# Editing a minibinder against Cmr5

The binder covered a mostly helical surface of Cmr5, a CRISPR type III-B/RAMP module-associated protein from Eubacteriales. On this surface, two phenylalanines, an alanine and a cysteine lay among serines and charged side chains. All structures and binding outcomes here were computed predictions of the interface, untested by experiment.

Target sequence: MNKRVVDSWLSIAYNAIEKCGISEMKDGVNCIQRTYRSQISNFGAAVTMGSIKSAVAFFSQQGKAVADRPKLLQAMYFIISNGEILTPDEIFKWLCSQDQSEVREKFINASVALKLAMNFYKLLPEKNSDNAQKGDGESE

Starting binder, 66 residues: GPSPKVKRLIAALRAAKSGEETERIVEEAAKETKDPRVLRLLRQIYYAAAKGNLELIEAKIRELEQ

Predicted complex (target, then binder):
Amino acid sequence: MNKRVVDSWLSIAYNAIEKCGISEMKDGVNCIQRTYRSQISNFGAAVTMGSIKSAVAFFSQQGKAVADRPKLLQAMYFIISNGEILTPDEIFKWLCSQDQSEVREKFINASVALKLAMNFYKLLPEKNSDNAQKGDGESE
Amino acid sequence: GPSPKVKRLIAALRAAKSGEETERIVEEAAKETKDPRVLRLLRQIYYAAAKGNLELIEAKIRELEQ
């Protein structure tokens, strides 16, 4: 993790949260489902246990959690690209042409910038009155 | 049916001797693929190869044939 890069990406991270549909307006307040923060930690673990390509491939599919893993992946790419939105499949294609050591570092820094940016949002409980996918919420 | 390019991809994937070889075939094909359906299947095959899931690899290859 490079703190200078993370700090410079923080303003872009706020835009990523908004543009990729991670935040939602509830009762006049910008909110984020709290599982998005735990999914960032899961992305870090996936990168550590495997390659950046396998981590991206995993995050391209929706799990059982309320947080949308593909949206987190798109937000990280938005930060890295300074404003571009691609589908998860397009991100995977782009990734196949990148230097793996360099791009791995970029995704780690982007994930940290996202996590820091989320501190400025109200976190919604993991389970609201709607039917959250409880069984799929067994995130580990 | 699948294009000649996709048929060659399928043949290469079925001839692969390891998960690592499958991953390399997918990486090279993904760089050149413009078809979103083929790209999605390639990503899924990559993930299956990384997990060592041979049955899922074959299932996704069969989807490429359709």

The binder's helix 2 lay against target K53, F92 and C96, while its helix 3 reached from target D89 and K93 to A57 and F58. Each round edited the incumbent, the best binder so far, and was compared with it. Edits were carried forward only when a variant became the incumbent.

## Round 1: L39R

Binder L39, on helix 3, rested against target D89 and K93. With L39R, computed binding went down sharply. No reliable binding mode emerged, perhaps because arginine brought a long, positive side chain too close to K93.

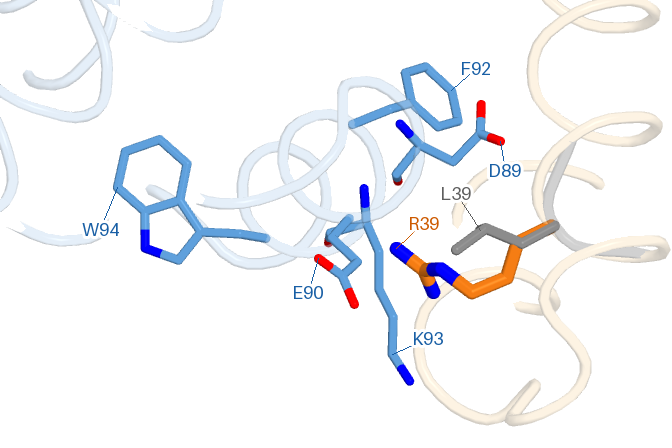
L39R overlaid on the incumbent's pose, with the old side chain gray, the new one orange, and target residues including D89 and K93 blue. Only one of the repeated predictions is pictured each time, with dashes for its possible hydrogen bonds; the description keeps to bonds found in a majority of the models.

## Round 2: K31N

K31N shortened a helix 2 lysine that touched target C96. Predicted affinity was lower. The asparagine still touched C96, and both it and binder A30 gained backbone hydrogen bonds to target K93, so the contacts did not explain the loss.

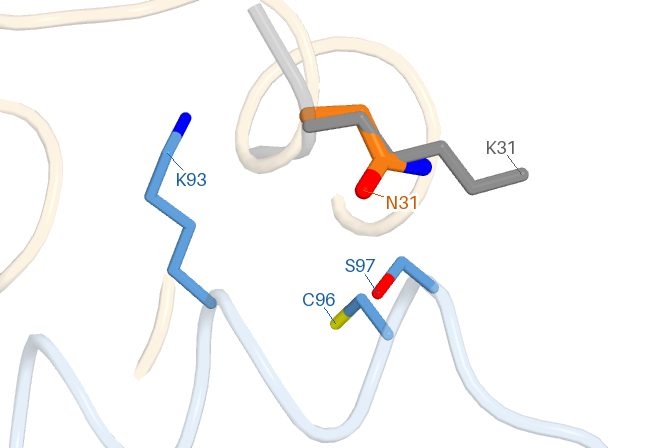
K31N beside target K93, C96 and S97.

## Round 3: Y46Q

Binder Y46, on helix 3, lay against target K53, S54 and F92. Y46Q underperformed badly in silico. The binder could not be placed with confidence, suggesting that glutamine was a poor substitute for the broad aromatic ring.

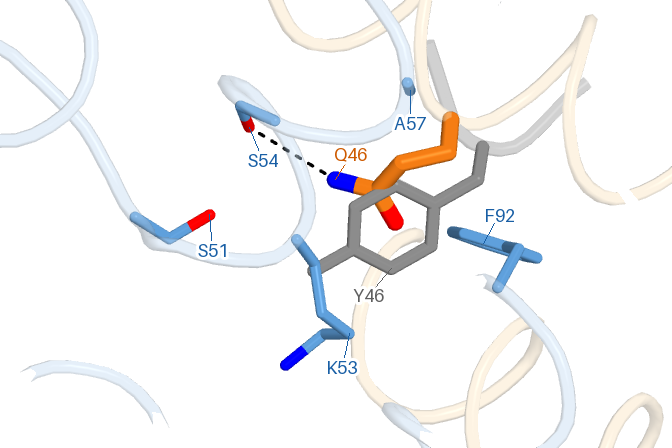
Y46Q among target K53, S54 and F92.

## Round 4: Q44M

Q44M replaced a helix 3 glutamine that only grazed target Q61. Computed binding was essentially unchanged. Methionine made equally little contact, which probably left its greater hydrophobicity unused.

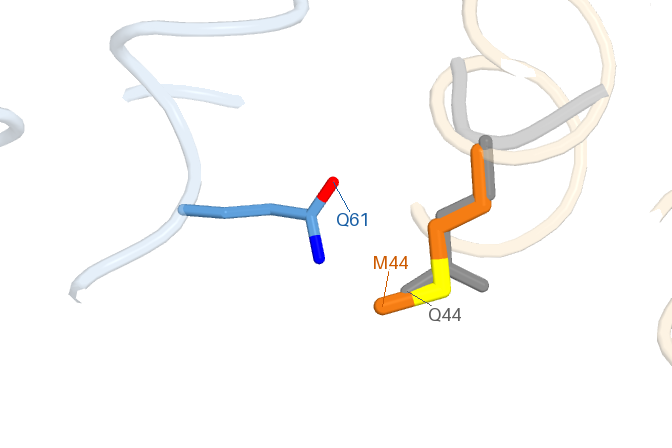
Q44M near target Q61.

## Round 5: E27F

Binder E27, on helix 2, touched target K53 and C96 and formed a salt bridge with the lysine. After E27F, predicted affinity was far lower. No convincing complex formed, plausibly because a bulky, uncharged ring had replaced the lysine's charge partner.

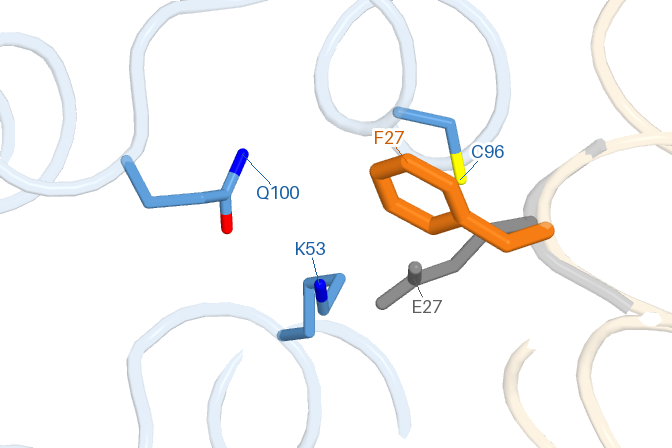
E27F with target K53 and C96.

## Round 6: R40E

R40E reversed the charge of a helix 3 arginine resting on target D89. Computed binding went down. The glutamate sat close to that aspartate, making repulsion between their negative charges the likely cause.

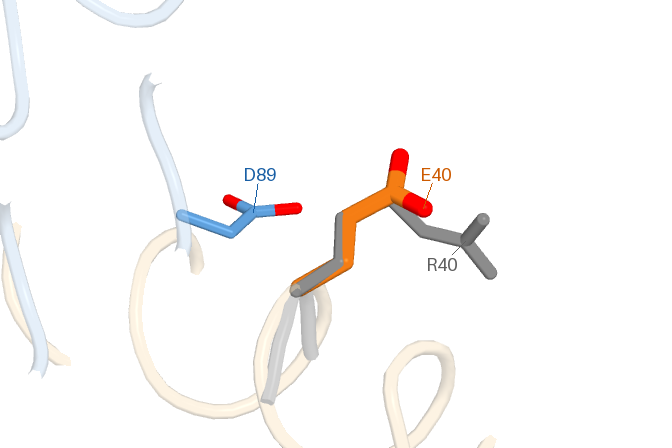
R40E next to target D89.

## Round 7: Y46N

Y46N put a small amide in place of the ring that met target K53, S54 and F92. The variant underperformed by a wide margin in silico. Asparagine kept only the F92 contact, and new backbone hydrogen bonds from binder A30 and K31 to target K93 apparently could not offset the lost packing.

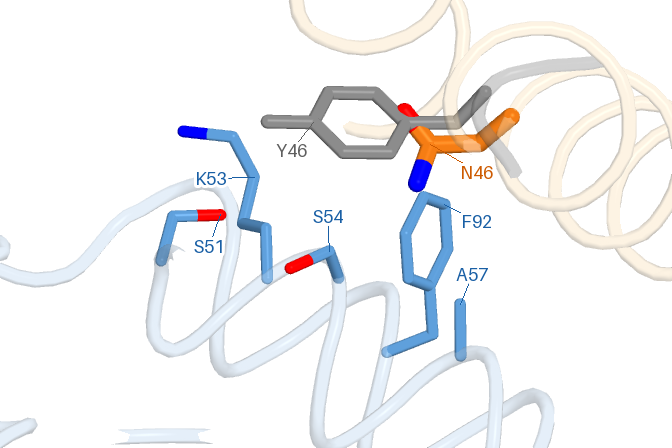
Y46N facing target K53, S54 and F92.

## Round 8: E27Y

E27Y replaced the glutamate that paired with target K53 and touched C96. Predicted affinity was much lower. The binder's placement became uncertain, as with phenylalanine, suggesting that an added hydroxyl could neither replace the charge nor make the ring fit.

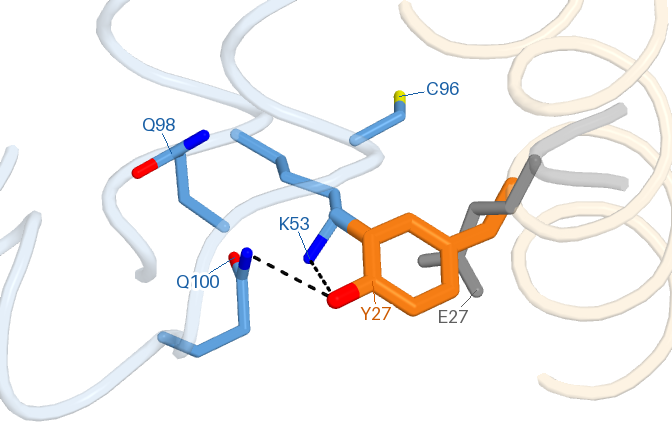
E27Y near target K53 and C96.

## Round 9: Y46G

Y46G removed the side chain lying against target K53, S54 and F92. Computed binding dropped steeply. No dependable arrangement was found; glycine offered no replacement for the ring and may also have loosened the helix.

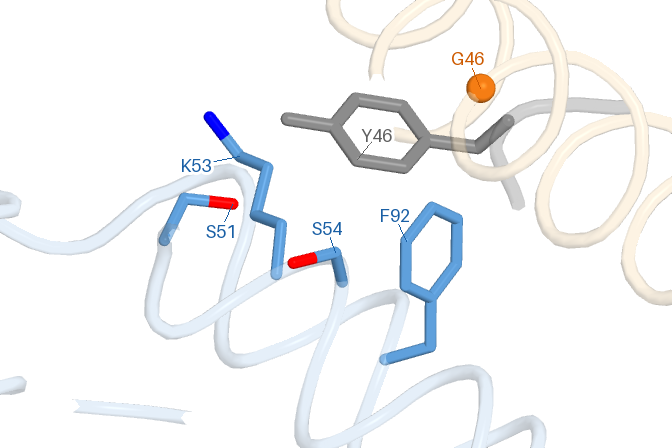
Y46G opposite target K53, S54 and F92.

## Round 10: Y47A

Y47A trimmed a helix 3 tyrosine that contacted target A57 and F58. Predicted affinity was higher, and the variant became the incumbent. Alanine kept both contacts, while binder K51 now reached F58. The smaller side chain probably let the helix settle more comfortably against the target.

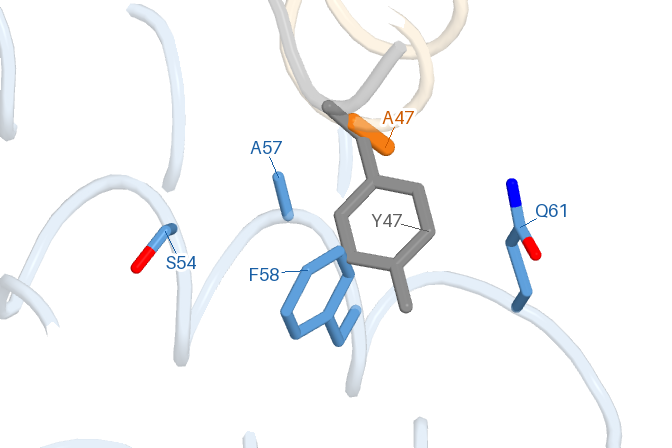
Y47A beside target A57 and F58.

## Round 11: K31R, R40H and Q44Y

K31R, R40H and Q44Y came together. Beforehand, binder K31 touched target C96, R40 formed a salt bridge with target D89, and Q44 had no consistent partner. Computed binding went up, and all three edits were carried forward.

Binder R31 lay against target C96 and S97, hydrogen-bonded to the C96 backbone and made a backbone hydrogen bond to K93. H40 hydrogen-bonded to target D89, and Y44 met target S60 and Q62. The binder shifted, pairing its E23 with target K53 and bringing its A30 to target F92 and K93, while its E27 and R43 lost some packing. The added contacts may have helped, but no single edit could be credited.

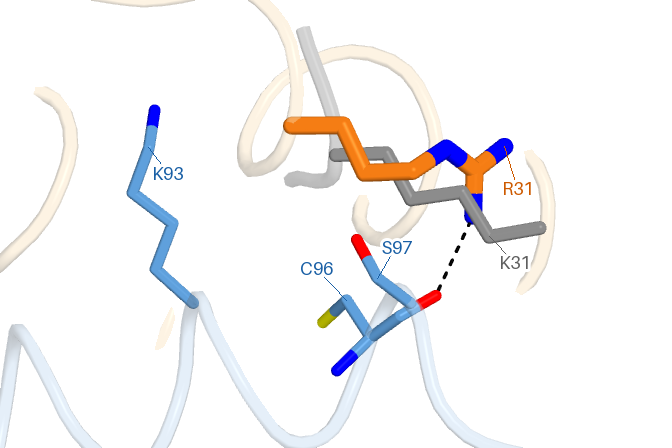
K31R with target K93, C96 and S97.

## Round 12: L39R, A47T and K51I

Binder L39 touched target D89, F92 and K93, while binder A47 and K51 both met target A57. Combining L39R, A47T and K51I made predicted affinity far lower. No trustworthy pose remained. L39R had been damaging alone and could have sufficed here, leaving the other two edits unjudged.

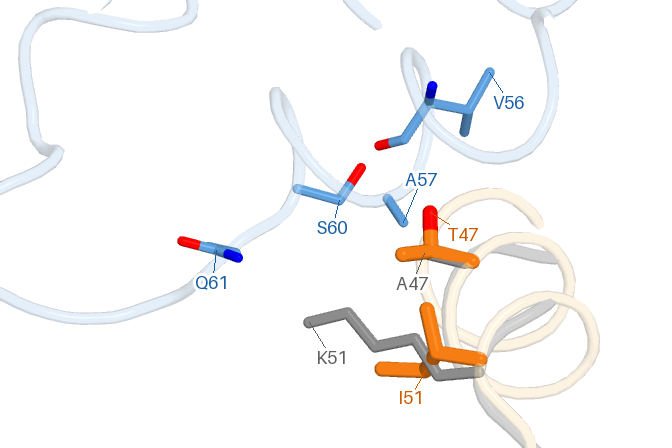
A47T and K51I overlaid on the incumbent's pose, near target A57, S60 and Q61.

## Round 13: H40K

H40K replaced the histidine hydrogen-bonded to target D89. The variant underperformed heavily in silico. Lysine still touched D89 but made no hydrogen bond. Despite some gains elsewhere, binder A30 and L39 lost target F92, and binder E23 lost its salt bridge. Geometry seemingly mattered more here than positive charge alone.

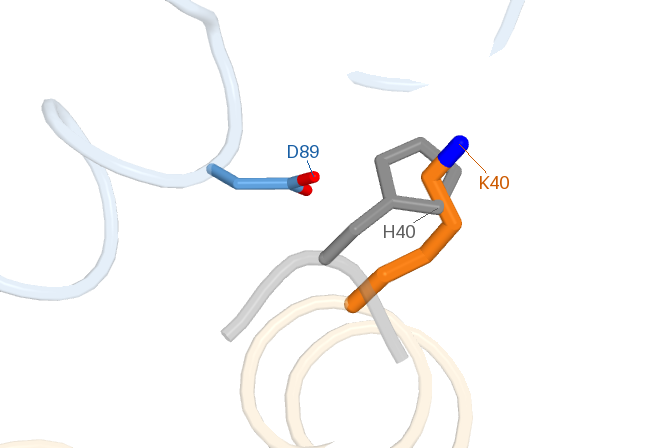
H40K beside target D89.

## Round 14: R43L

Binder R43, on helix 3, contacted target P88, D89 and F92, with a salt bridge to D89 and a hydrogen bond to S60. R43L sent computed binding far down. Leucine touched target A57, S60, D89 and F92 but made neither polar bond, and its packing apparently did not compensate.

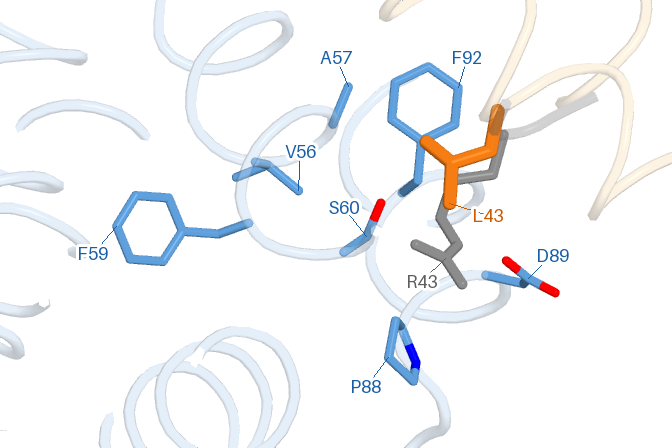
R43L among target A57, S60, D89 and F92.

## Round 15: Y44F

Y44F removed the hydroxyl from a ring resting on target S60 and Q62. Predicted affinity stayed about level, so the incumbent kept tyrosine. Phenylalanine made the same contacts, implying that the hydroxyl contributed little.

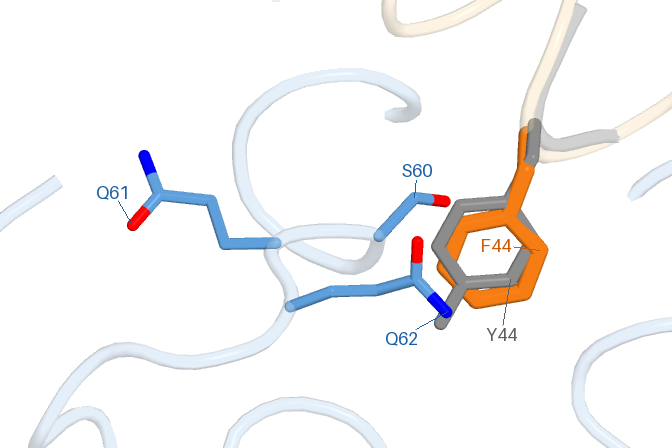
Y44F alongside target S60, Q61 and Q62.

## Round 16: R43V

R43V replaced the arginine that bonded to target S60 and D89 and touched P88 and F92. This variant outperformed the incumbent in silico and took its place.

Valine nestled against target A57, D89 and F92. The binder shifted, bringing its E27, Y46 and K51 against target K53, S54 and F58, respectively, and giving up contacts including its E23 salt bridge. Leucine had caused many of the same changes, so the contacts did not fully explain the opposite outcomes. Valine's shorter shape may simply have fitted better.

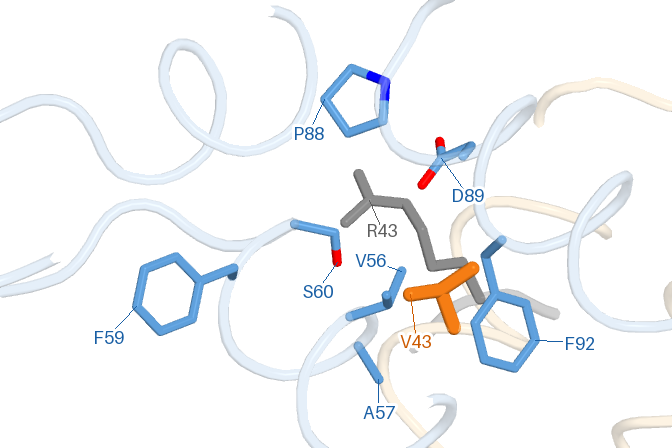
R43V with target A57, D89 and F92.

## Round 17: A30F, L39Q and A47M

Binder A30 contacted target F92 and K93, binder L39 met target D89 and K93, and binder A47 met target A57 and F58. With A30F, L39Q and A47M, computed binding fell a long way. No credible complex was predicted. Crowding at either alanine site or loss of the hydrophobic leucine could have been responsible.

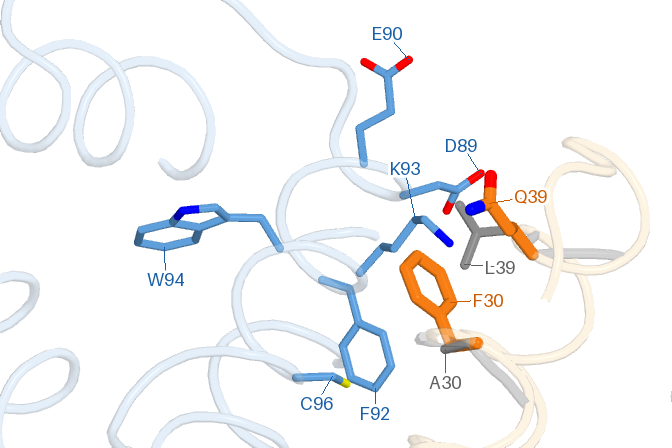
A30F and L39Q overlaid on the incumbent's pose, near target D89, F92 and K93.

## Round 18: R31K, V43A and Y46D

R31K, V43A and Y46D altered the arginine at target K93, C96 and S97, the valine at target A57, D89 and F92, and the tyrosine at target K53, S54 and F92. Predicted affinity was much lower. The binder had no well-defined placement. Earlier losses at position 46 made Y46D the leading suspect, although it was not tested alone.

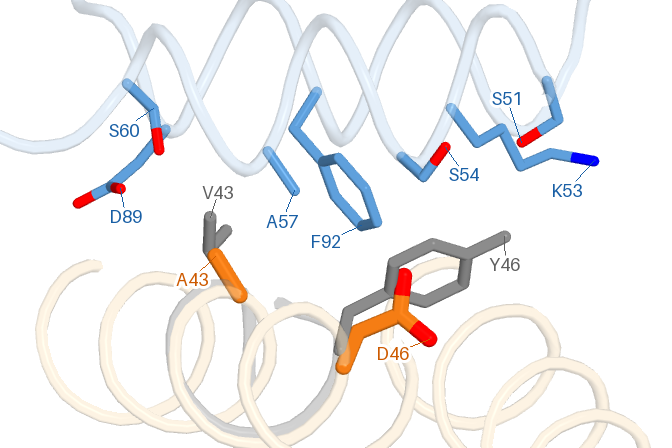
Y46D and V43A overlaid on the incumbent's pose, with target K53, S54, A57 and F92.

## What the predictions favored

The best design came from round 16 and carried K31R, R40H, R43V, Q44Y and Y47A. Its interface was confidently modelled, and its predicted affinity was far higher than that of the starting binder.

Final sequence: GPSPKVKRLIAALRAAKSGEETERIVEEAARETKDPRVLHLLVYIYAAAAKGNLELIEAKIRELEQ

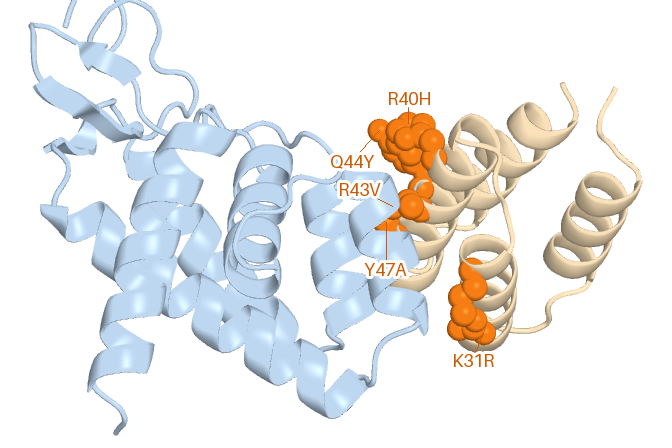
The final complex, with the target pale blue, the binder pale orange and side chains that differ from the start as orange spheres.

The predictions favored a binder anchored by tyrosine at 46 against target K53, S54 and F92, glutamate at 27 paired with target K53, and leucine at 39 against target D89 and K93. Compact hydrophobic side chains suited the surface around target A57, with valine at binder position 43 and alanine at 47.

Arginine at binder position 31, histidine at 40 and an aromatic ring at 44 were favored as a group, with tyrosine and phenylalanine about equal at 44.

Single edits to the binder argued against aromatic rings at 27, asparagine at 31, arginine at 39, glutamate or lysine at 40, leucine at 43, and amides or glycine at 46. Enlarging binder A30 or A47 was disfavored only in combination with other edits, so that warning remained tentative.